Our target is a GNAT family N-acetyltransferase from Pseudomonadota. Enzymes of this family typically transfer an acetyl group from acetyl-CoA to an amine.

Here is the target's sequence: MAAAAEQLTFARCDMGEVWHLLKAARTERVKTNPAETLDQLMARGEAFKVVLDGEIVGAYLLEVHGPEVWILLAGGKAPVDLAHYGLAMIESQAQEFDSIGFQTRRPGLIKKAKRAGFEVAAVVMRKRLR

And here is our starting binder, a 113-residue nanobody: QVQLQESGGGLVQAGGSLRLSCAASGNTSSINTMGWYRQAPGKEREFVAAITRDGYTKYADSVKGRFTISRDNAKNTVYLQMNSLKPEDTAVYYCASGLRSYWGQGTQVTVSS

In silico complex, binder last:
């Protein structure tokens, strides 16, 4: 477990290398941000890959907006805690900025993020009118 | 793949000025932040200044008011105007981009008293 975590590498990459992971991650984001297309998100952000044992196991998309870095999309699956290691890496990547942030509907990720020092900044309210 | 090439370093008297340049080439279309770091002998690399594509700037406290970062987005080039230089500014200056993903080889700045 510790050896597997030590073999994670994070690198900026071309969108095409991780397009399938970003597309999959977007299926959750449309539930809170229904007007955003994948093309719009990719134009706003910079893509990064997460590699384990030579395989891409995760990807994330970061948007730099003034003093803040936002995690627009993140996805992947591996036998290690990608959220834990990913958030730590992103914090290191953004250490010159005032804050990092992201949106989630997942209660488990909210708890994990709070343990890592994140605060709830806003709650999105939605009423369907159909 | 992004390559960064610094230029403009050299030897200067205390109180003098230098202008560093960093040109980015390769797959630069999605690069947002470009910036400068420096490393003096025996010390850790430290942040100097950064600028985003939209022009937001941030400076280390030690250089604020003396250094100015700017960029030419059409040329994918970032500049660091260093005024009122002090011997403490002596270091190898590195250009970085892609949220610390890409680094240049560095350019030496030496400020003599």
């Amino acid at each position: 477990m510790a050896a597997a975590a030590e073999q994670l590498t994070f690198a900026r990459c071309d969108m095409g290398e991780v397009w399938h992971l970003l597309k999959a991650a977007r299926t959750e984001r449309v539930k809170t941000n229904p007007a955003e297309t994948l093309d719009q998100l990719m134009a706003r952000g910079e893509a990064f890959k997460v590699v384990l044992d030579g395989e891409i196991v995760g990807a994330y998309l970061l948007e730099v907006h003034g003093p803040e870095v936002w995690i627009l999309l993140a996805g992947g699956k591996a036998p290690v805690d990608l959220a834990h290691y990913g958030l730590a890496m992103i914090e290191s990547q953004a250490q010159e900025f005032d804050s990092i942030g992201f949106q989630t509907r997942r209660p488990g990720l909210i708890k994990k993020a709070k343990r890592a020092g994140f605060e709830v900044a806003a709650v999105v309210m939605r009423k369907r009118l159909r | 793949q992004v390559q960064l090439q610094e230029s403009g370093g050299g030897l200067v008297q205390a109180g003098g000025s230098l202008r560093l340049s960093c040109a980015a080439s390769g797959n630069t279309s999605s690069i947002n932040t470009m910036g400068w770091y420096r490393q003096a002998p025996g010390k850790e690399r430290e942040f100097v200044a950064a600028i985003t594509r939209d022009g937001y700037t941030k400076y280390a406290d030690s250089v604020k008011g003396r250094f100015t970062i700017s960029r030419d987005n059409a040329k994918n080039t970032v500049y660091l105007q260093m005024n009122s230089l002090k011997p403490e500014d002596t270091a190898v200056y590195y250009c970085a981009s892609g949220l610390r993903s890409y680094w240049g080889q560095g350019t030496q700045v030496t400020v003599s008293s």

We number each chain sequentially, without an antibody scheme. The site on the target has a hydrophobic patch made of Phe48, Leu62, Val64 and Phe97. Nearby are Arg12, the acidic Glu46, Glu96 and Asp98, and a loop containing Gly66 and Pro67.

Every structure and outcome you will meet is a computed prediction, untested by experiment. Each mutant is built on the best binder so far, which we call the working design, and compared with it.

## Mutant 1: S30K and L99S

We evaluate S30K with L99S, and the pair is predicted to hurt binding badly. In the starting binder, Ser30 in CDR1 hydrogen-bonds to target Arg12, while Leu99 in CDR3 rests on the hydrophobic patch. The mutant cannot be placed reliably. Lysine might repel Arg12, and serine might leave the patch uncovered, but we cannot separate these effects.

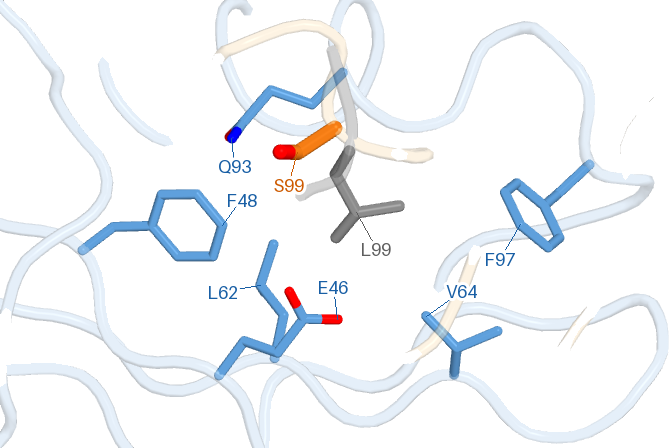
L99S is laid onto the earlier pose near target Phe48, Leu62, Val64 and Phe97, with the old side chain gray, the new one orange and target residues blue. The close-ups each come from a single predicted structure, whose polar contacts are dashed; the text follows the consensus of the predictions, so the two can differ.

## Mutant 2: Y56F

Carrying Y56F, the binder is about unchanged in predicted binding. Either ring at this CDR2 position lies against target Gly66 and Pro67, suggesting that the hydroxyl contributes little. We keep tyrosine.

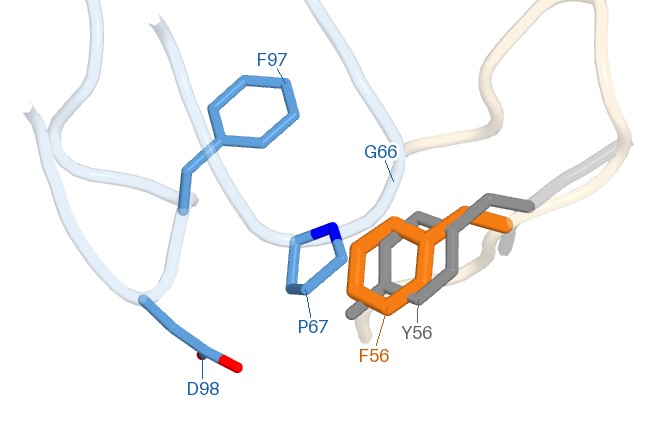
Y56F is shown with target Gly66 and Pro67.

## Mutant 3: Y56I and Y102F

Y56I in CDR2, together with Y102F in CDR3, greatly weakens modelled binding. We remove the ring beside target Gly66 and Pro67, and also the hydroxyl of binder Tyr102, a residue that leaned on target Arg12 and hydrogen-bonded to it. Either loss could matter, and there is no dependable pose to inspect.

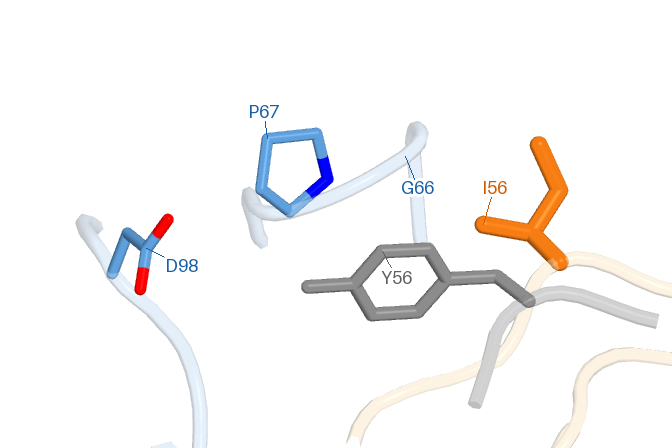
Y56I is shown with target Gly66, Pro67 and Asp98.

## Mutant 4: N32Y

Under N32Y, we expect the interaction to be strongly disfavoured. Asn32 in CDR1 only grazes target Glu46 and Val64, and the mutant's placement is uncertain. Losing such faint contacts hardly explains the result, though the ring may be too bulky here.

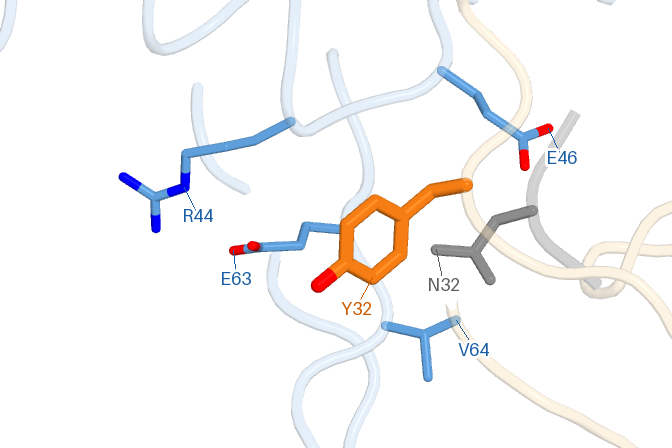
N32Y appears beside target Arg44, Glu46, Glu63 and Val64.

## Mutant 5: L99D

Next we try L99D, which hurts predicted binding severely. No trustworthy pose emerges, but remember that this CDR3 leucine covers the target's hydrophobic patch. Burying a carboxylate there probably means stripping away its water with little in return.

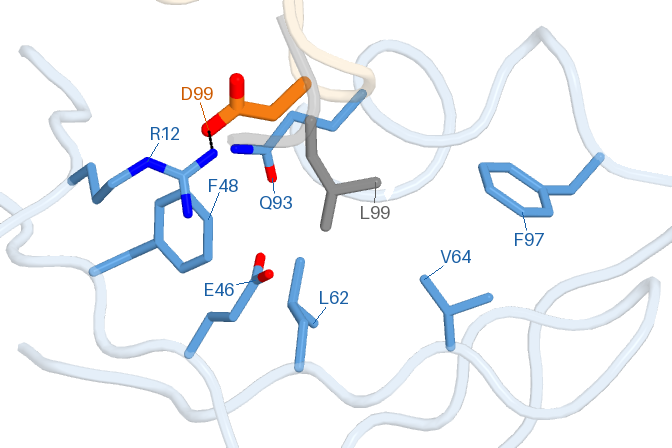
L99D appears with target Phe48, Leu62, Val64 and Phe97.

## Mutant 6: L99E

With L99E, the binder is greatly impaired in computed binding. Again we have no reliable pose. Glutamate reaches further than aspartate, so the shared trouble is likely a charge facing a nonpolar surface.

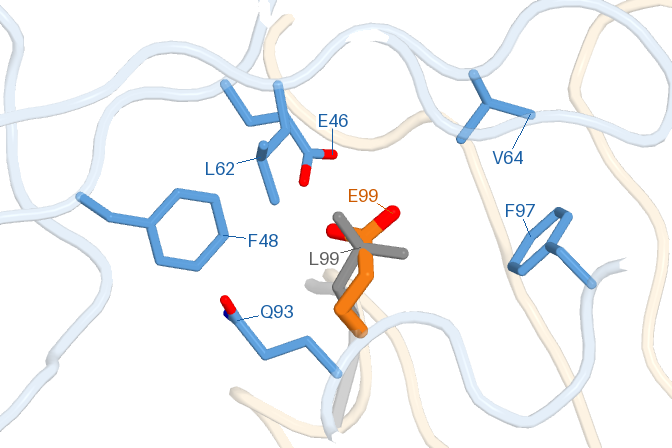
L99E is drawn with target Phe48, Leu62, Val64 and Phe97.

## Mutant 7: R100L

The CDR3 substitution R100L is predicted to weaken binding. Arginine forms a salt bridge with target Glu96 and lies along Gln93 and Gln95, whereas leucine merely brushes Gln95. The neighbouring binder Leu99 also loses target Val64 and Phe97, so the arginine may help position the loop.

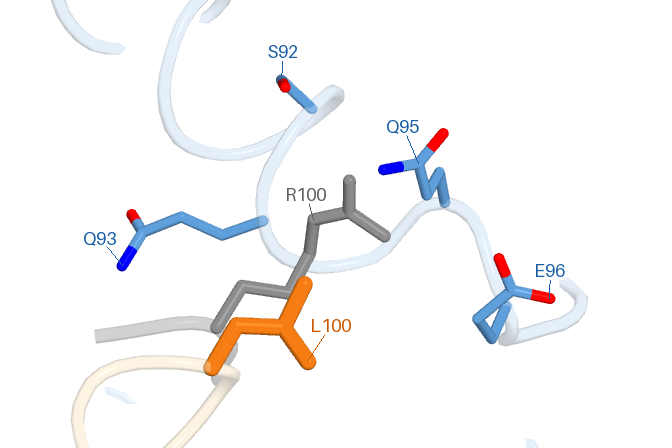
R100L is shown with target Gln93, Gln95 and Glu96.

## Mutant 8: T52V

Under T52V, the modelled interaction is favoured. Thr52 in CDR2 scarcely reaches target Val64 and Gly66, but valine settles against Val64 and Phe97. Exchanging a hydroxyl for a methyl preserves the branched shape and plausibly suits these nonpolar neighbours.

Elsewhere, binder Asn32 gains a backbone hydrogen bond to target Glu46, and binder Asp54 bonds to the backbone of target Gly66, although binder Leu99 loses some packing. We carry T52V forward.

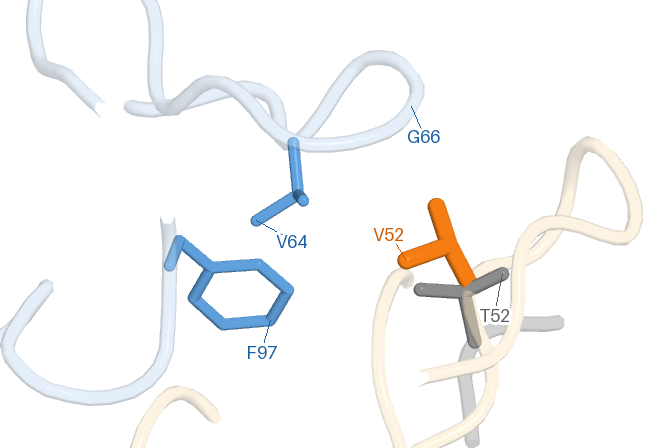
T52V appears beside target Val64, Gly66 and Phe97.

## Mutant 9: N32Y

We evaluate N32Y on the new working design, and it hurts predicted binding. Binder Asn32 now sits against target Glu46 and Val64 and hydrogen-bonds to the Val64 backbone. Tyrosine keeps Glu46 but trades Val64 for the target's Ala43 backbone and Gly45, apparently a poor exchange.

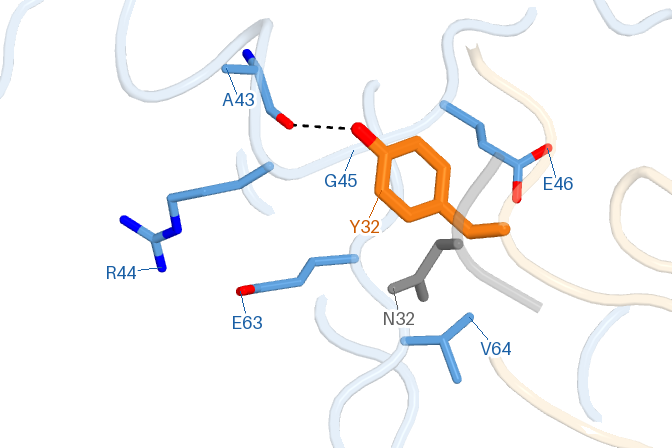
N32Y is drawn with target Ala43, Gly45, Glu46 and Val64.

## Mutant 10: D54T

Carrying D54T, the binder is expected to bind less well. Asp54 in CDR2 hydrogen-bonds to the backbone of target Gly66, while threonine finds no lasting contact. Its branched side chain probably lacks the reach or geometry to replace the carboxylate.

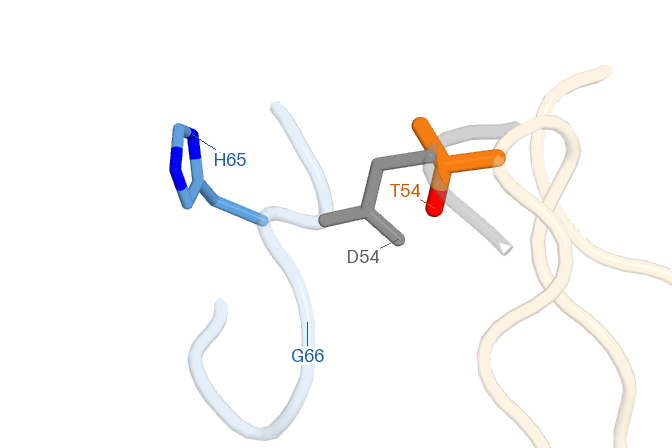
D54T appears beside target His65 and Gly66.

## Mutant 11: N27Y and Y56I

N27Y in CDR1 with Y56I in CDR2 sharply weakens computed binding. Binder Asn27 only skimmed target Asp14, and tyrosine now lies against Arg12. Binder Ile56 keeps target Gly66 but loses Pro67. Despite some new contacts, hydrogen bonds from binder Ser30, Asn32 and Asp54 disappear. Both mutants containing Y56I fare badly, which casts suspicion on it, but neither isolates it.

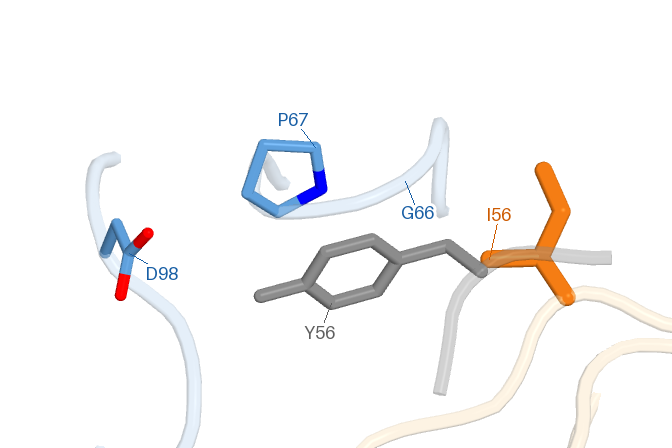
Y56I is drawn with target Gly66, Pro67 and Asp98.

## Mutant 12: T33V and G55R

Under T33V and G55R, the interaction is predicted to be disfavoured. Position 33 in CDR1 touches target Val64 either way, and position 55 in CDR2 has no stable partner before or after. Some CDR3 contacts shift, but nothing clearly explains the decline or singles out either substitution.

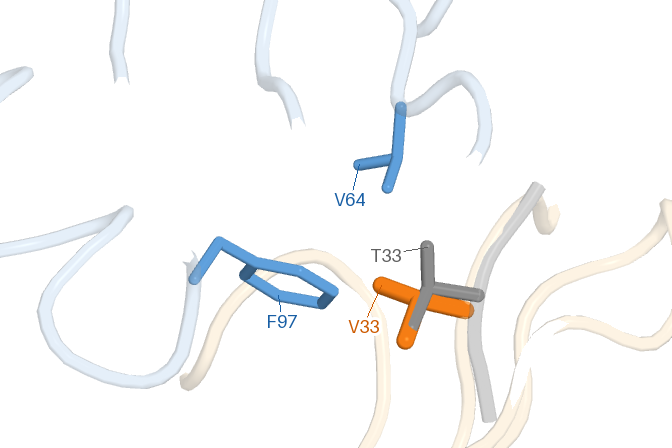
T33V is shown with target Val64 and Phe97.

## Mutant 13: N32Q

Now we try N32Q, which helps modelled binding. Glutamine preserves asparagine's contacts with target Glu46 and Val64, adds a hydrogen bond to the Arg44 backbone and rests against Glu63. The extra methylene seems to let the amide bridge separate stretches of target backbone. N32Q joins T52V in the working design.

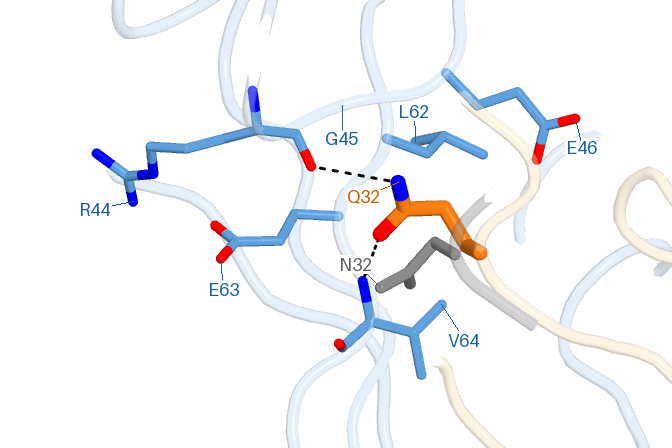
N32Q appears among target Arg44, Glu46, Glu63 and Val64.

## Mutant 14: S30N and L99F

Carrying S30N and L99F, the binder improves in predicted binding. Position 30 gives up target Arg12 for hydrogen bonds to the backbones of Met42 and Gly45. Binder Phe99 retains leucine's current contacts with target Phe48, Leu62, Val64 and Val69, and adds Gln93. The ring may fill the patch more fully, but either substitution could be responsible, and we carry both forward.

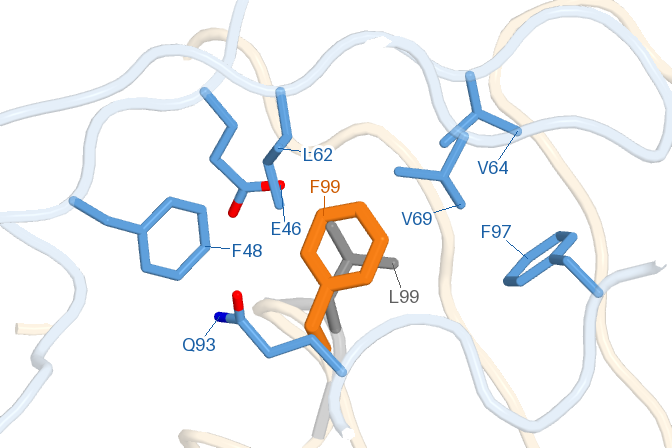
L99F is shown with target Phe48, Leu62, Val64, Val69 and Gln93.

## Mutant 15: Q32R

The CDR1 substitution Q32R greatly weakens predicted binding. Arginine bonds to the backbone of target Ala43 but abandons glutamine's bridge between Arg44 and Val64. Binder Asn27, Ser29 and Asn30 lose hydrogen bonds too, suggesting that the long, charged side chain displaces the loop.

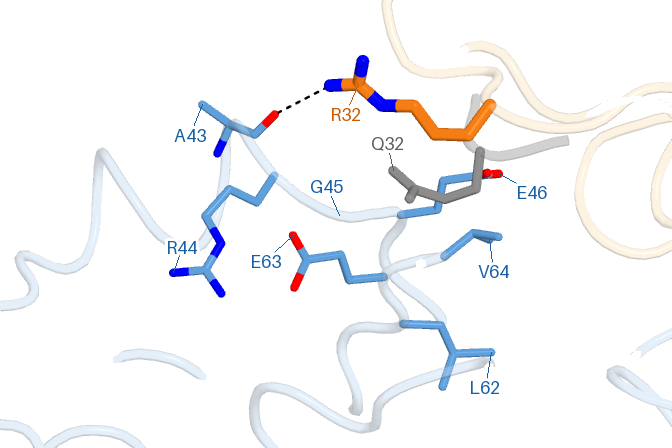
Q32R appears among target Ala43, Arg44, Glu46 and Val64.

## What this target wants

Our best design combines S30N, Q32 in place of asparagine, T52V and L99F. It is predicted to bind far better than the starting nanobody, and its interface is modelled with confidence.

Here is its sequence: QVQLQESGGGLVQAGGSLRLSCAASGNTSNIQTMGWYRQAPGKEREFVAAIVRDGYTKYADSVKGRFTISRDNAKNTVYLQMNSLKPEDTAVYYCASGFRSYWGQGTQVTVSS

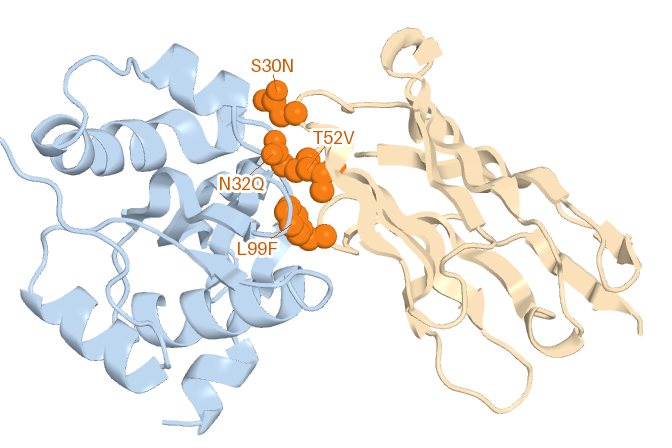
The whole final complex shows the target in pale blue and the binder in pale orange, with the S30N, N32Q, T52V and L99F side chains as orange spheres.

So what should you take away? On the target's hydrophobic patch, the predictions favour nonpolar binder residues: valine at 52 and a large side chain at 99, where phenylalanine arrived together with Asn30. Along the target's exposed backbone, they favour polar groups of suitable reach, especially glutamine at binder position 32 and aspartate at 54.

They also favour keeping binder Arg100 paired with target Glu96, and they accept either tyrosine or phenylalanine at binder position 56, against target Gly66 and Pro67. Binder Tyr37, Phe47 and Lys58 meet target Glu96 too, and Lys58 forms a salt bridge with target Asp98, though these positions were never varied.

Finally, the predictions argue against acids at 99, tyrosine or arginine at 32, threonine at 54, leucine at 100 and, less certainly, isoleucine at 56.